The starting design is an 81-residue helical minibinder that lays its first and third helices against a GCN5-related N-acetyltransferase from Klebsiella and tucks its C-terminal tail in among the target's strands. All structures and binding effects described here are computed predictions, not measurements.

Target sequence: MRIRPGRASDYPRLRQLFLDARLASWTWLNGDQWRLEDFDAVVQDEQLWVAECGDVLAGFASVWVIDNFLHNLFVDPQWQGKGVGSLLLEQVQRSFKRSGTLKCLSRNENALRFYQHHGWKLEAQGASPDGDYWLMRYTQP

Starting binder: MSEEERERLEGYLQYIHKNISEVENDPSEEGRIIRRIYREVRRLERRGGLGEEELRELNRLAMDVANRLFDFMMEKVGMYQ

Modelled complex:
């Protein structure tokens, strides 16, 4: 499993991955309006990292670099539980000069535990149309 | 202003200029707020020769517009995990 920057040739596979992963992970949300091209909007103006094993893309992360905001981290459902998320997250963490942030829905307890295990700390709470969230921060040692 | 702060300001301005058209015709209150603050950002940018306080003001306004614009554009695709 290799982490590398994403590129345009990855997009067909990543569009499907993003749709499938959201449907599998965000089960409390109504996904009827989600589209394949949502991925393109997500990565526009963001740093894209992909997890690659041979010809397979197992996951991706996207970062709004201006503020070191980890916008997305998704793993293909067929690759979950195999450490792909940790590899992607570690690459993102290495890319921060001092610190980075993310927003995680409070309902997403598995994701909250995952980030806390990797050294992210709860910083503040907020509300959104999709539910309450935690602002979390990672700071370099 | 530090080098890091100046680089972030430049990043905000580039992001705003690339994406501000997405709210030009948006009738919502948020769209109107973004356009109003953007006008102040443009006024300071075009004037040039800014003193230290004016640069700090430009940075605050640019950050505000950039973050609001990011949230506006990402609403339909999800901003949260």
């Amino acid at each position: 499993m290799r982490i590398r920057p994403g590129r345009a040739s990855d997009y067909p596979r990543l569009r499907q991955l993003f749709l499938d992963a959201r449907l599998a992970s965000w089960t409390w949300l109504n996904g009827d309006q989600w589209r394949l091209e949502d991925f393109d909007a997500v990565v526009q103006d963001e740093q894209l990292w992909v997890a690659e094993c041979g010809d397979v893309l197992a996951g991706f992360a996207s970062v709004w670099v201006i503020d070191n905001f980890l916008h997305n981290l998704f793993v293909d459902p067929q690759w979950q539980g195999k450490g792909v998320g940790s590899l992607l997250l570690e690459q993102v963490q290495r890319s921060f000069k001092r610190s980075g942030t993310l927003k995680c829905l409070s309902r997403n307890e598995n994701a909250l535990r995952f980030y806390q295990h990797h050294g992210w700390k709860l910083e503040a709470q907020g509300a959104s149309p999709d539910g309450d969230y935690w602002l979390m921060r990672y700071t370099q040692p | 202003m530090s080098e890091e702060e100046r680089e972030r300001l430049e990043g905000y301005l580039q992001y705003i200029h690339k994406n501000i058209s997405e709210v030009e015709n948006d009738p919502s209150e948020e769209g109107r707020i973004i356009r109003r603050i953007y006008r102040e950002v443009r006024r300071l940018e075009r004037r040039g020769g800014l003193g230290e306080e004016e640069l700090r003001e430009l940075n605050r306004l640019a950050m505000d517009v950039a973050n609001r614009l990011f949230d506006f554009m990402m609403e339909k695709v999800g901003m949260y995990q």

On binder helix 1, R8 and Y12 meet target D67, while Y15 and K18 meet target D45. On helix 3, N67, F70 and M74 cover an aromatic patch made of target W64, F69 and H71. The tail ends with Y80 packed between target side chains and Q81 hydrogen-bonded to the target's backbone. Each step mutates the reference, meaning the best design so far.

We begin with M79L, in the tail, where methionine only grazes target F69, H71 and K103. Predicted binding is improved, and this becomes the reference. Leucine settles against F69, which probably outweighs the loss of binder Y12's packing on target D67 and of a hydrogen bond from binder Q81 to target L73.

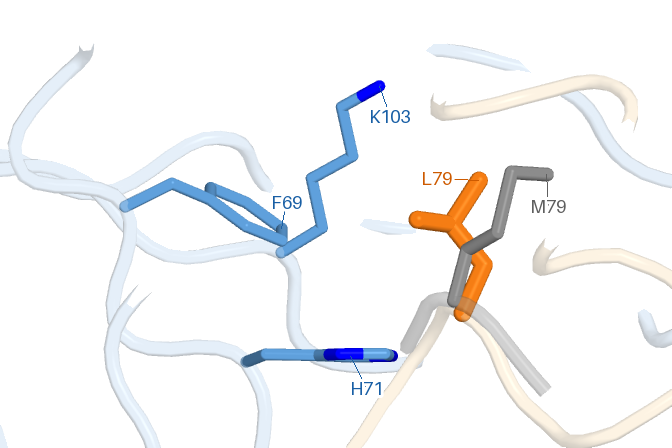
M79L beside target F69, H71 and K103, with the old side chain gray, the new one orange and target residues blue. Each close-up shows one of several predicted models, with close polar atoms joined by dashes; some don't hold up in repeat predictions, and the text doesn't count them.

Q81V changes the terminal glutamine, which pairs its backbone with target K103 and L105 and also hydrogen-bonds to target Y115 and the L70 backbone. Predicted affinity decreases. Valine packs against target L70, N72, L102 and Y115, but keeps only the hydrogen bonding to K103. Nonpolar contact seems a poor substitute for the amide.

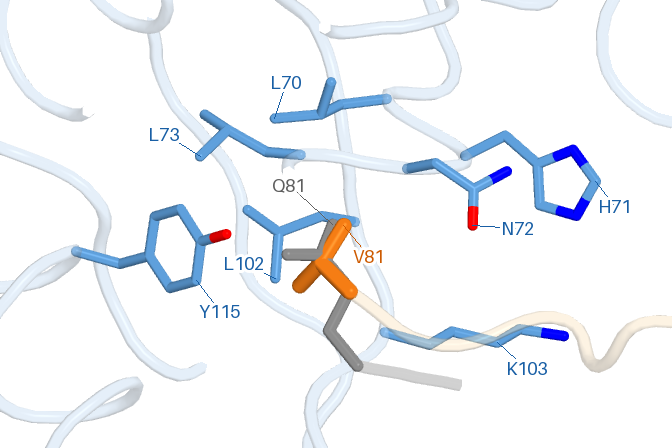
Q81V among target L70, N72, L102, K103 and Y115.

G11I+Q81I replaces the same glutamine along with a helix 1 glycine that just brushes target I66. The pair is predicted to be severely damaging, and no reliable bound arrangement emerges. Losing the amide again is a plausible cause, though the two mutations cannot be separated.

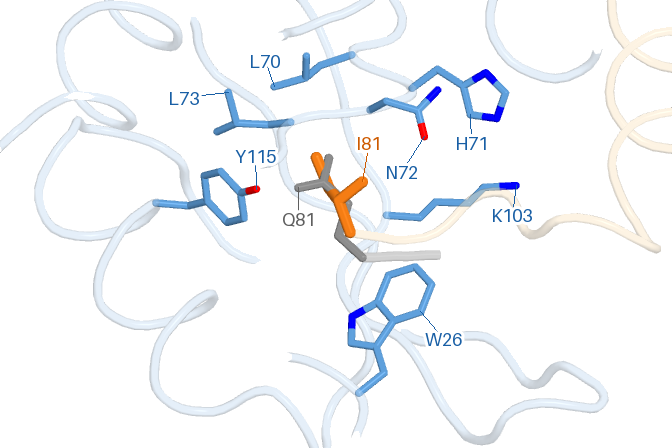
Q81I with target L70, H71, K103 and Y115.

In V77L+Y80N, the original valine rests on target V42 and makes a backbone hydrogen bond to target R22, while the tyrosine lies against target K103, L105, S128 and Y133. Predicted binding is greatly reduced. Both new residues make only glancing contacts, and binder G78 and L79 lose their hold too, suggesting that the pair unseats much of the tail.

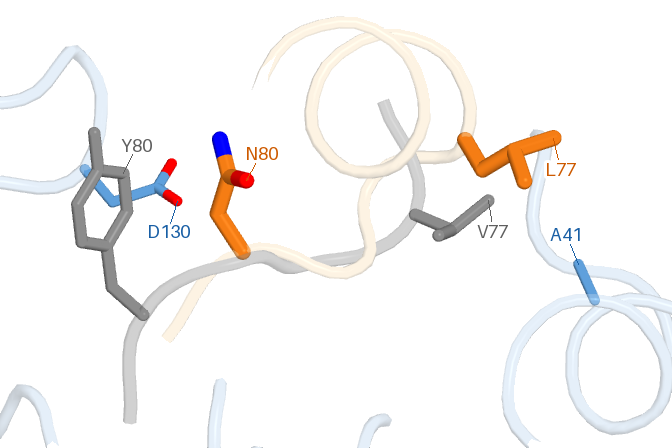
V77L+Y80N near target A41 and D130, with the old binder laid onto the new pose.

N19H+V65L alters a helix 1 asparagine that skims target Q44 and D45, and a helix 3 valine with no lasting target contact. Predicted affinity increases sharply, and both mutations join the reference. H19 packs against and hydrogen-bonds to D45, and binder F70 gains target E46, although binder V77 leaves target V42. Histidine reaching the carboxylate is the obvious candidate, but L65, still off the interface, might help from within the binder.

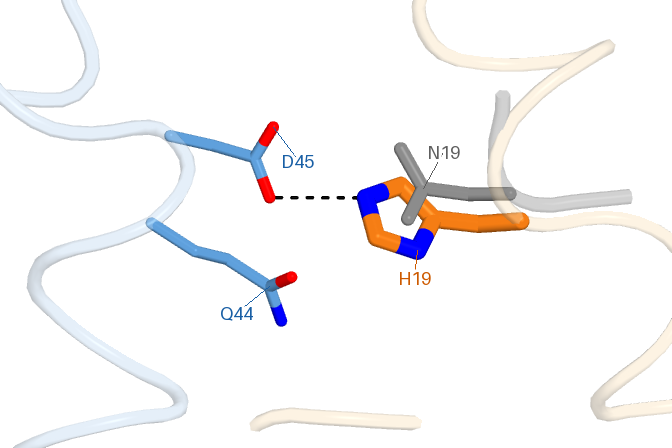
N19H next to target Q44 and D45.

The next step, E4R+Y80A, changes a glutamate loosely touching target K97 and R98 and the tyrosine seated by target L105 and Y133. Predicted binding is much reduced, with no dependable model of the complex. Removing the ring probably costs packing, and arginine near basic residues could add repulsion.

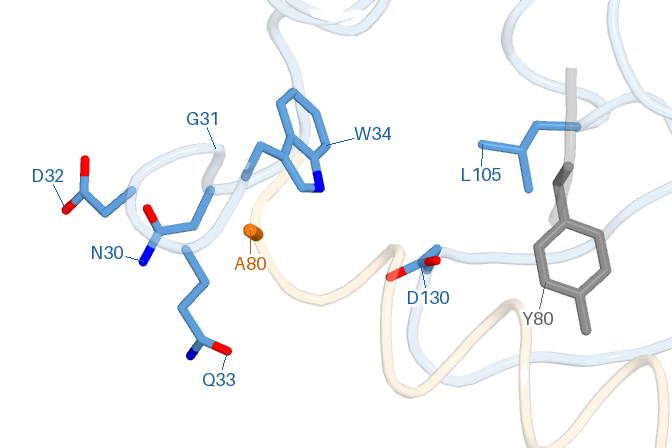
Y80A laid onto the earlier design's pose, with target W34, L105 and D130.

E4D+Y15F shortens that peripheral glutamate and takes the hydroxyl from a tyrosine lying on target D45, W64 and I66. The pair is predicted to be tolerated, with no clear gain, so the reference stays. F15 retains D45 and W64, and binder R8 gains a salt bridge to target D67. The ring appears to matter more than its hydroxyl.

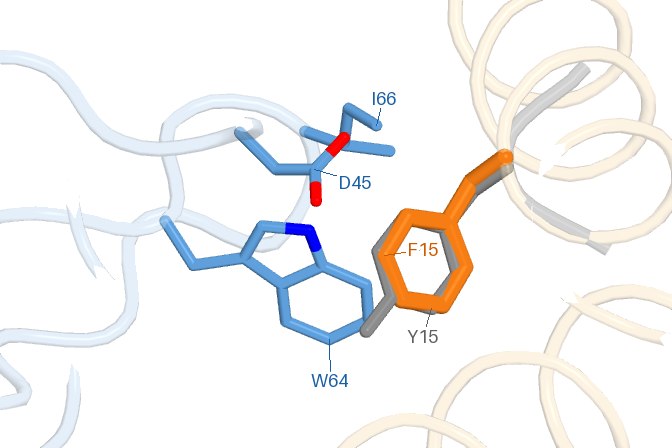
Y15F against target D45, W64 and I66.

F70K puts lysine where phenylalanine contacts target E46, W64, F69 and H71. Predicted affinity decreases steeply. Lysine forms a salt bridge with E46 and still touches W64, but gives up F69 and H71, while binder Y15, H19 and A66 each lose some packing. A charge pair apparently cannot replace a ring among these aromatics.

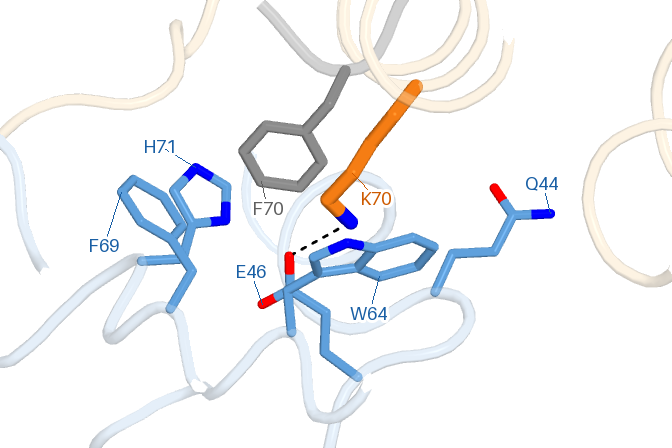
F70K with target E46, W64, F69 and H71.

Y15M exchanges the ring over target D45, W64 and I66 for a flexible chain. This is predicted to be highly damaging, and the binder can no longer be placed with confidence. Since phenylalanine is tolerated, the site likely needs a flat aromatic surface more than general hydrophobicity.

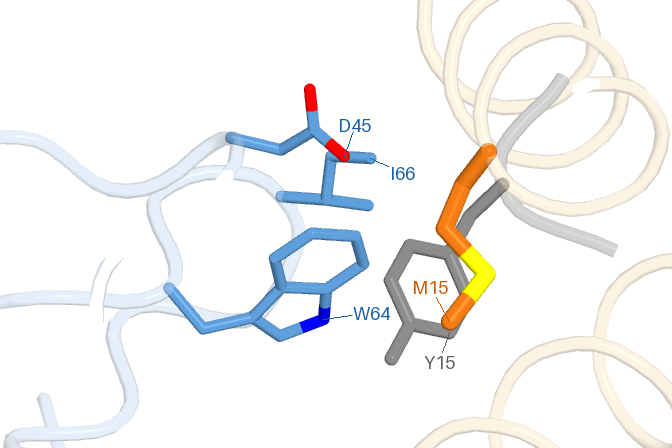
Y15M beside target D45, W64 and I66.

With F70V, a small branched residue replaces the ring on the target's aromatic patch. Predicted binding is strongly reduced, and there is no trustworthy pose to inspect. Valine is presumably too short to span target W64, F69 and H71.

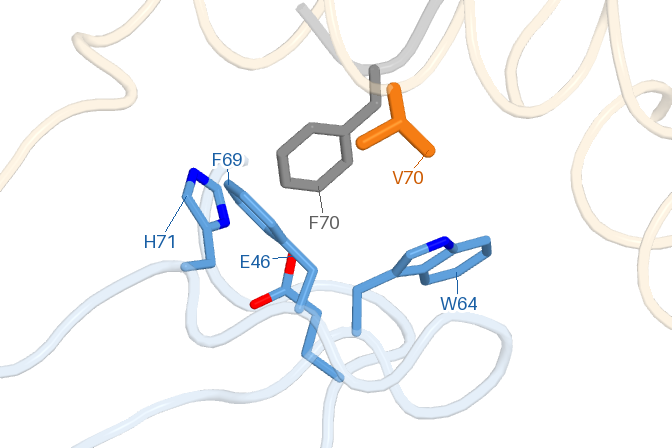
F70V facing target E46, W64, F69 and H71.

N67H+L79K changes binder residues that rest on target W64 and F69, respectively. Predicted affinity decreases. H67 keeps W64 and adds a hydrogen bond to target D67. K79 keeps F69 but brings its positive charge close to target K103, which loses its salt bridge with binder D71. Repulsion is a reasonable explanation, although neither mutation is tested alone.

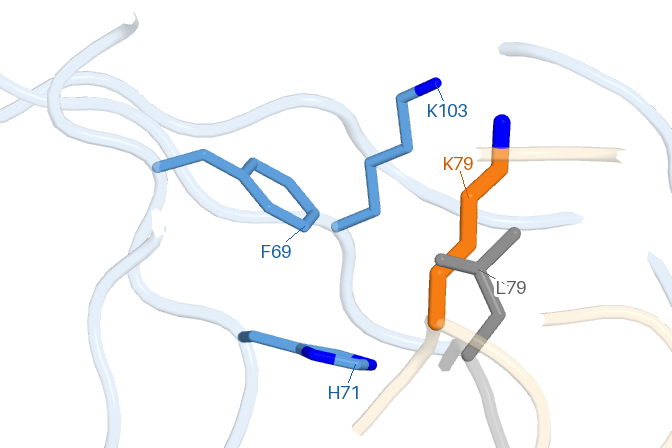
L79K near target F69, H71 and K103.

E75K reverses the charge of a helix 3 residue that scarcely reaches target P129. Predicted binding is essentially unchanged, and the mutation is not kept. Lysine finds no stable partner. Gains elsewhere, such as binder H19 on target Q44, may offset losses such as binder L79 on target F69.

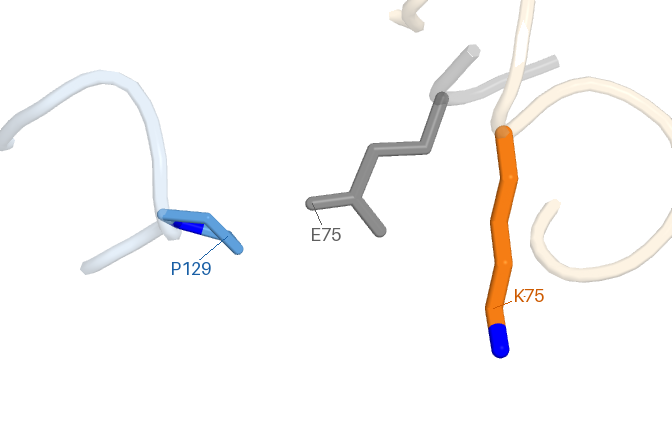
E75K and target P129.

Y80W enlarges the ring held by target K103, L105, S128 and Y133. The mutation is predicted to be damaging. Tryptophan reaches target W26 and D130 but leaves Y133, and binder D71 and L79 lose their contacts. The bulkier ring may fit only by disturbing its neighbours.

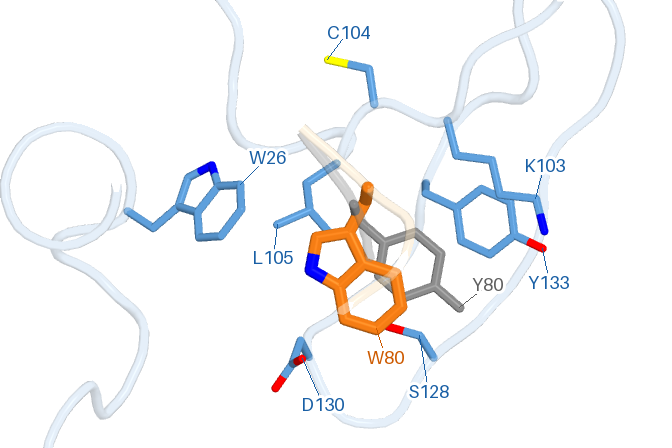
Y80W among target W26, K103, L105, S128, D130 and Y133.

Y80V puts a smaller side chain into that same site. Predicted binding is reduced here too. Valine holds target K103, L105 and Y133 but misses S128. Taken with tryptophan, this suggests that tyrosine has about the size and shape the site accommodates.

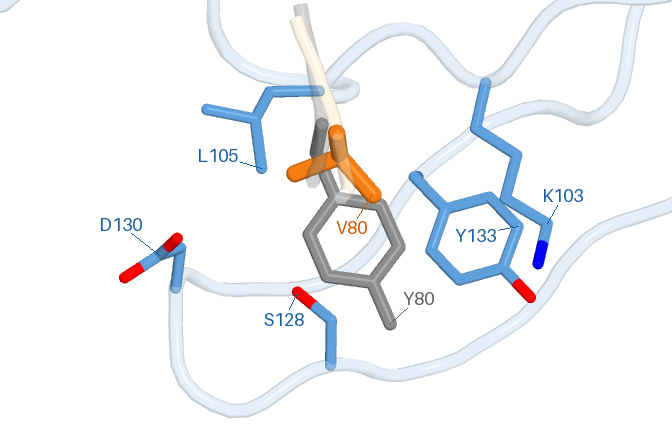
Y80V with target K103, L105, S128 and Y133.

Q81L returns to the glutamine hydrogen-bonded to target L70, K103, L105 and Y115. Predicted affinity decreases by a wide margin. Leucine preserves the backbone pairing with K103 and L105 and packs much as valine does, yet the hydrogen bonds to L70 and Y115 are gone. That points to the side-chain amide as the important feature.

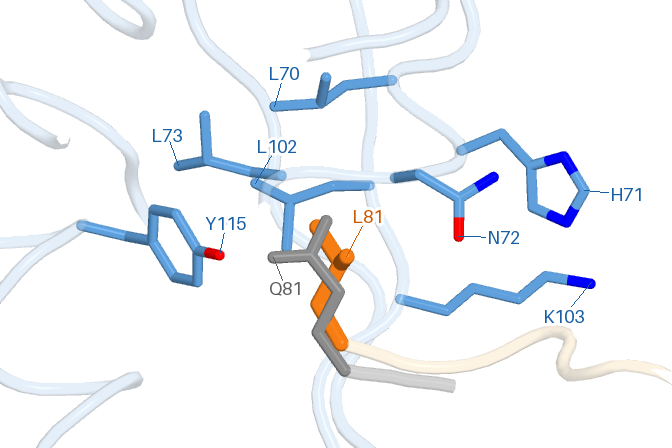
Q81L among target L70, N72, L102, K103 and Y115.

F70H offers a smaller, polar ring in place of the phenylalanine on target E46, W64, F69 and H71. It is predicted to be very damaging. Histidine hydrogen-bonds to E46 and keeps W64 and F69, but loses H71, and binder Y15 and H19 stop packing on target D45. As with lysine, engaging E46 seems not to repay the loss of a broad nonpolar face.

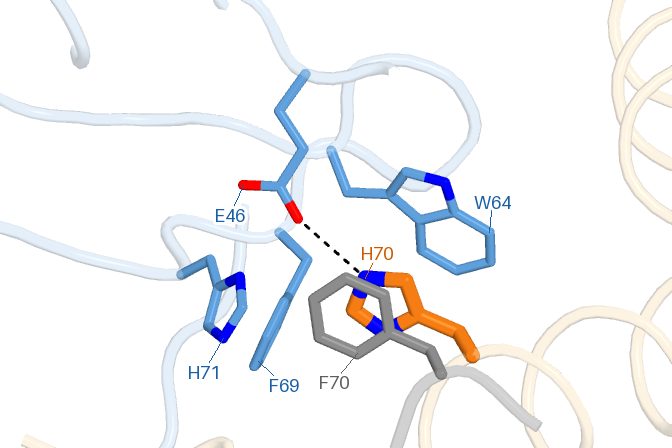
F70H against target E46, W64, F69 and H71.

G11L+N67R mutates the glycine at the edge of target I66 and the asparagine on target W64. The combination is predicted to be advantageous and becomes the reference. L11 now packs against I66, while binder R67 trades W64 for a salt bridge with target D67. Both changes suit their partners chemically, and either or both could supply the gain.

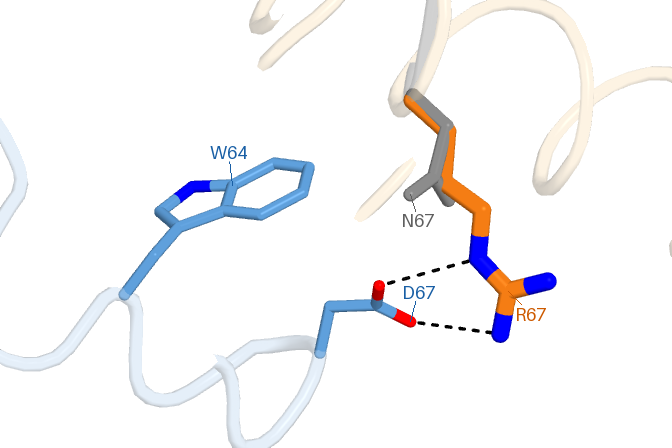
Binder mutation N67R beside target W64 and D67.

Y15D+Y80M replaces two tyrosines, one on target D45, W64 and I66, the other on target K103, L105, S128 and Y133. Predicted binding is drastically reduced, leaving no credible docked structure. Both rings are already sensitive to single mutations, and aspartate beside D45 would probably add repulsion.

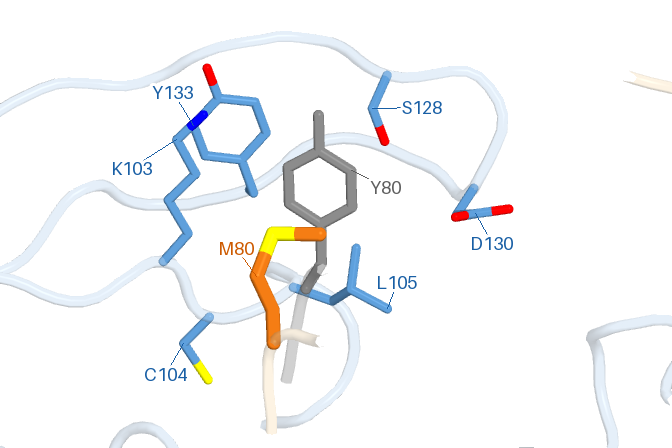
Y80M with target K103, L105, S128 and Y133.

V77E introduces an acid where valine leans on target D38 and hydrogen-bonds through its backbone to target R22. Predicted affinity decreases. Glutamate keeps that bond, adds a salt bridge to R22 and touches target V42, but its charge sits close to D38. Binder F70 and Q81 also lose some packing. Repulsion from D38 may outweigh the new ion pair.

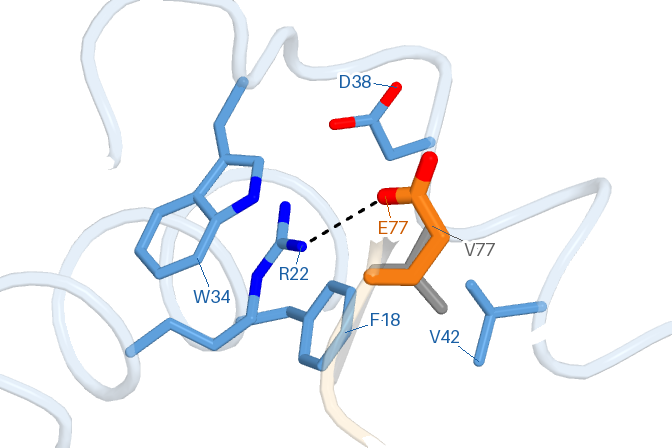
V77E among target F18, R22, W34, D38 and V42.

The best design overall is the reference carrying G11L+N19H+V65L+N67R+M79L. Its predicted binding is greatly improved over the start, and its interface is modelled with confidence.

Final binder: MSEEERERLELYLQYIHKHISEVENDPSEEGRIIRRIYREVRRLERRGGLGEEELRELNRLAMDLARRLFDFMMEKVGLYQ

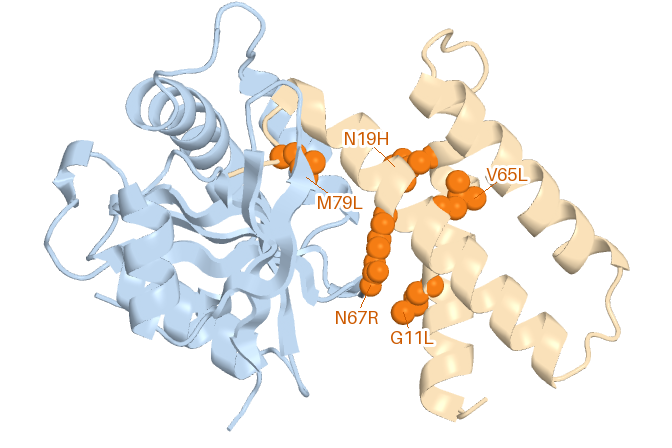
The whole final complex, with the target pale blue, the binder pale orange and side chains that differ from the start as orange spheres.

For this target, the predictions favor an interface carried by binder positions 15, 70, 80 and 81. Position 15 wants an aromatic ring against target D45 and W64, with the hydroxyl apparently optional. Position 70 wants phenylalanine across target W64, F69 and H71, and position 80 wants tyrosine between target K103, L105, S128 and Y133. Position 81 wants glutamine, whose amide can hydrogen-bond to target Y115 and the neighbouring backbone.

Around these anchors, the predictions favor leucine at binder position 79 by target F69. They also favor histidine at 19 by target D45, leucine at 11 by target I66 and arginine at 67 by target D67, though these, like the noncontacting L65, are supported only as members of pairs. They argue against shrinking the anchor rings, enlarging the one at 80, making position 70 polar or making position 81 aliphatic. It also looks best to avoid positive charge next to target K103 and negative charge next to target D38, even when a new salt bridge comes with it.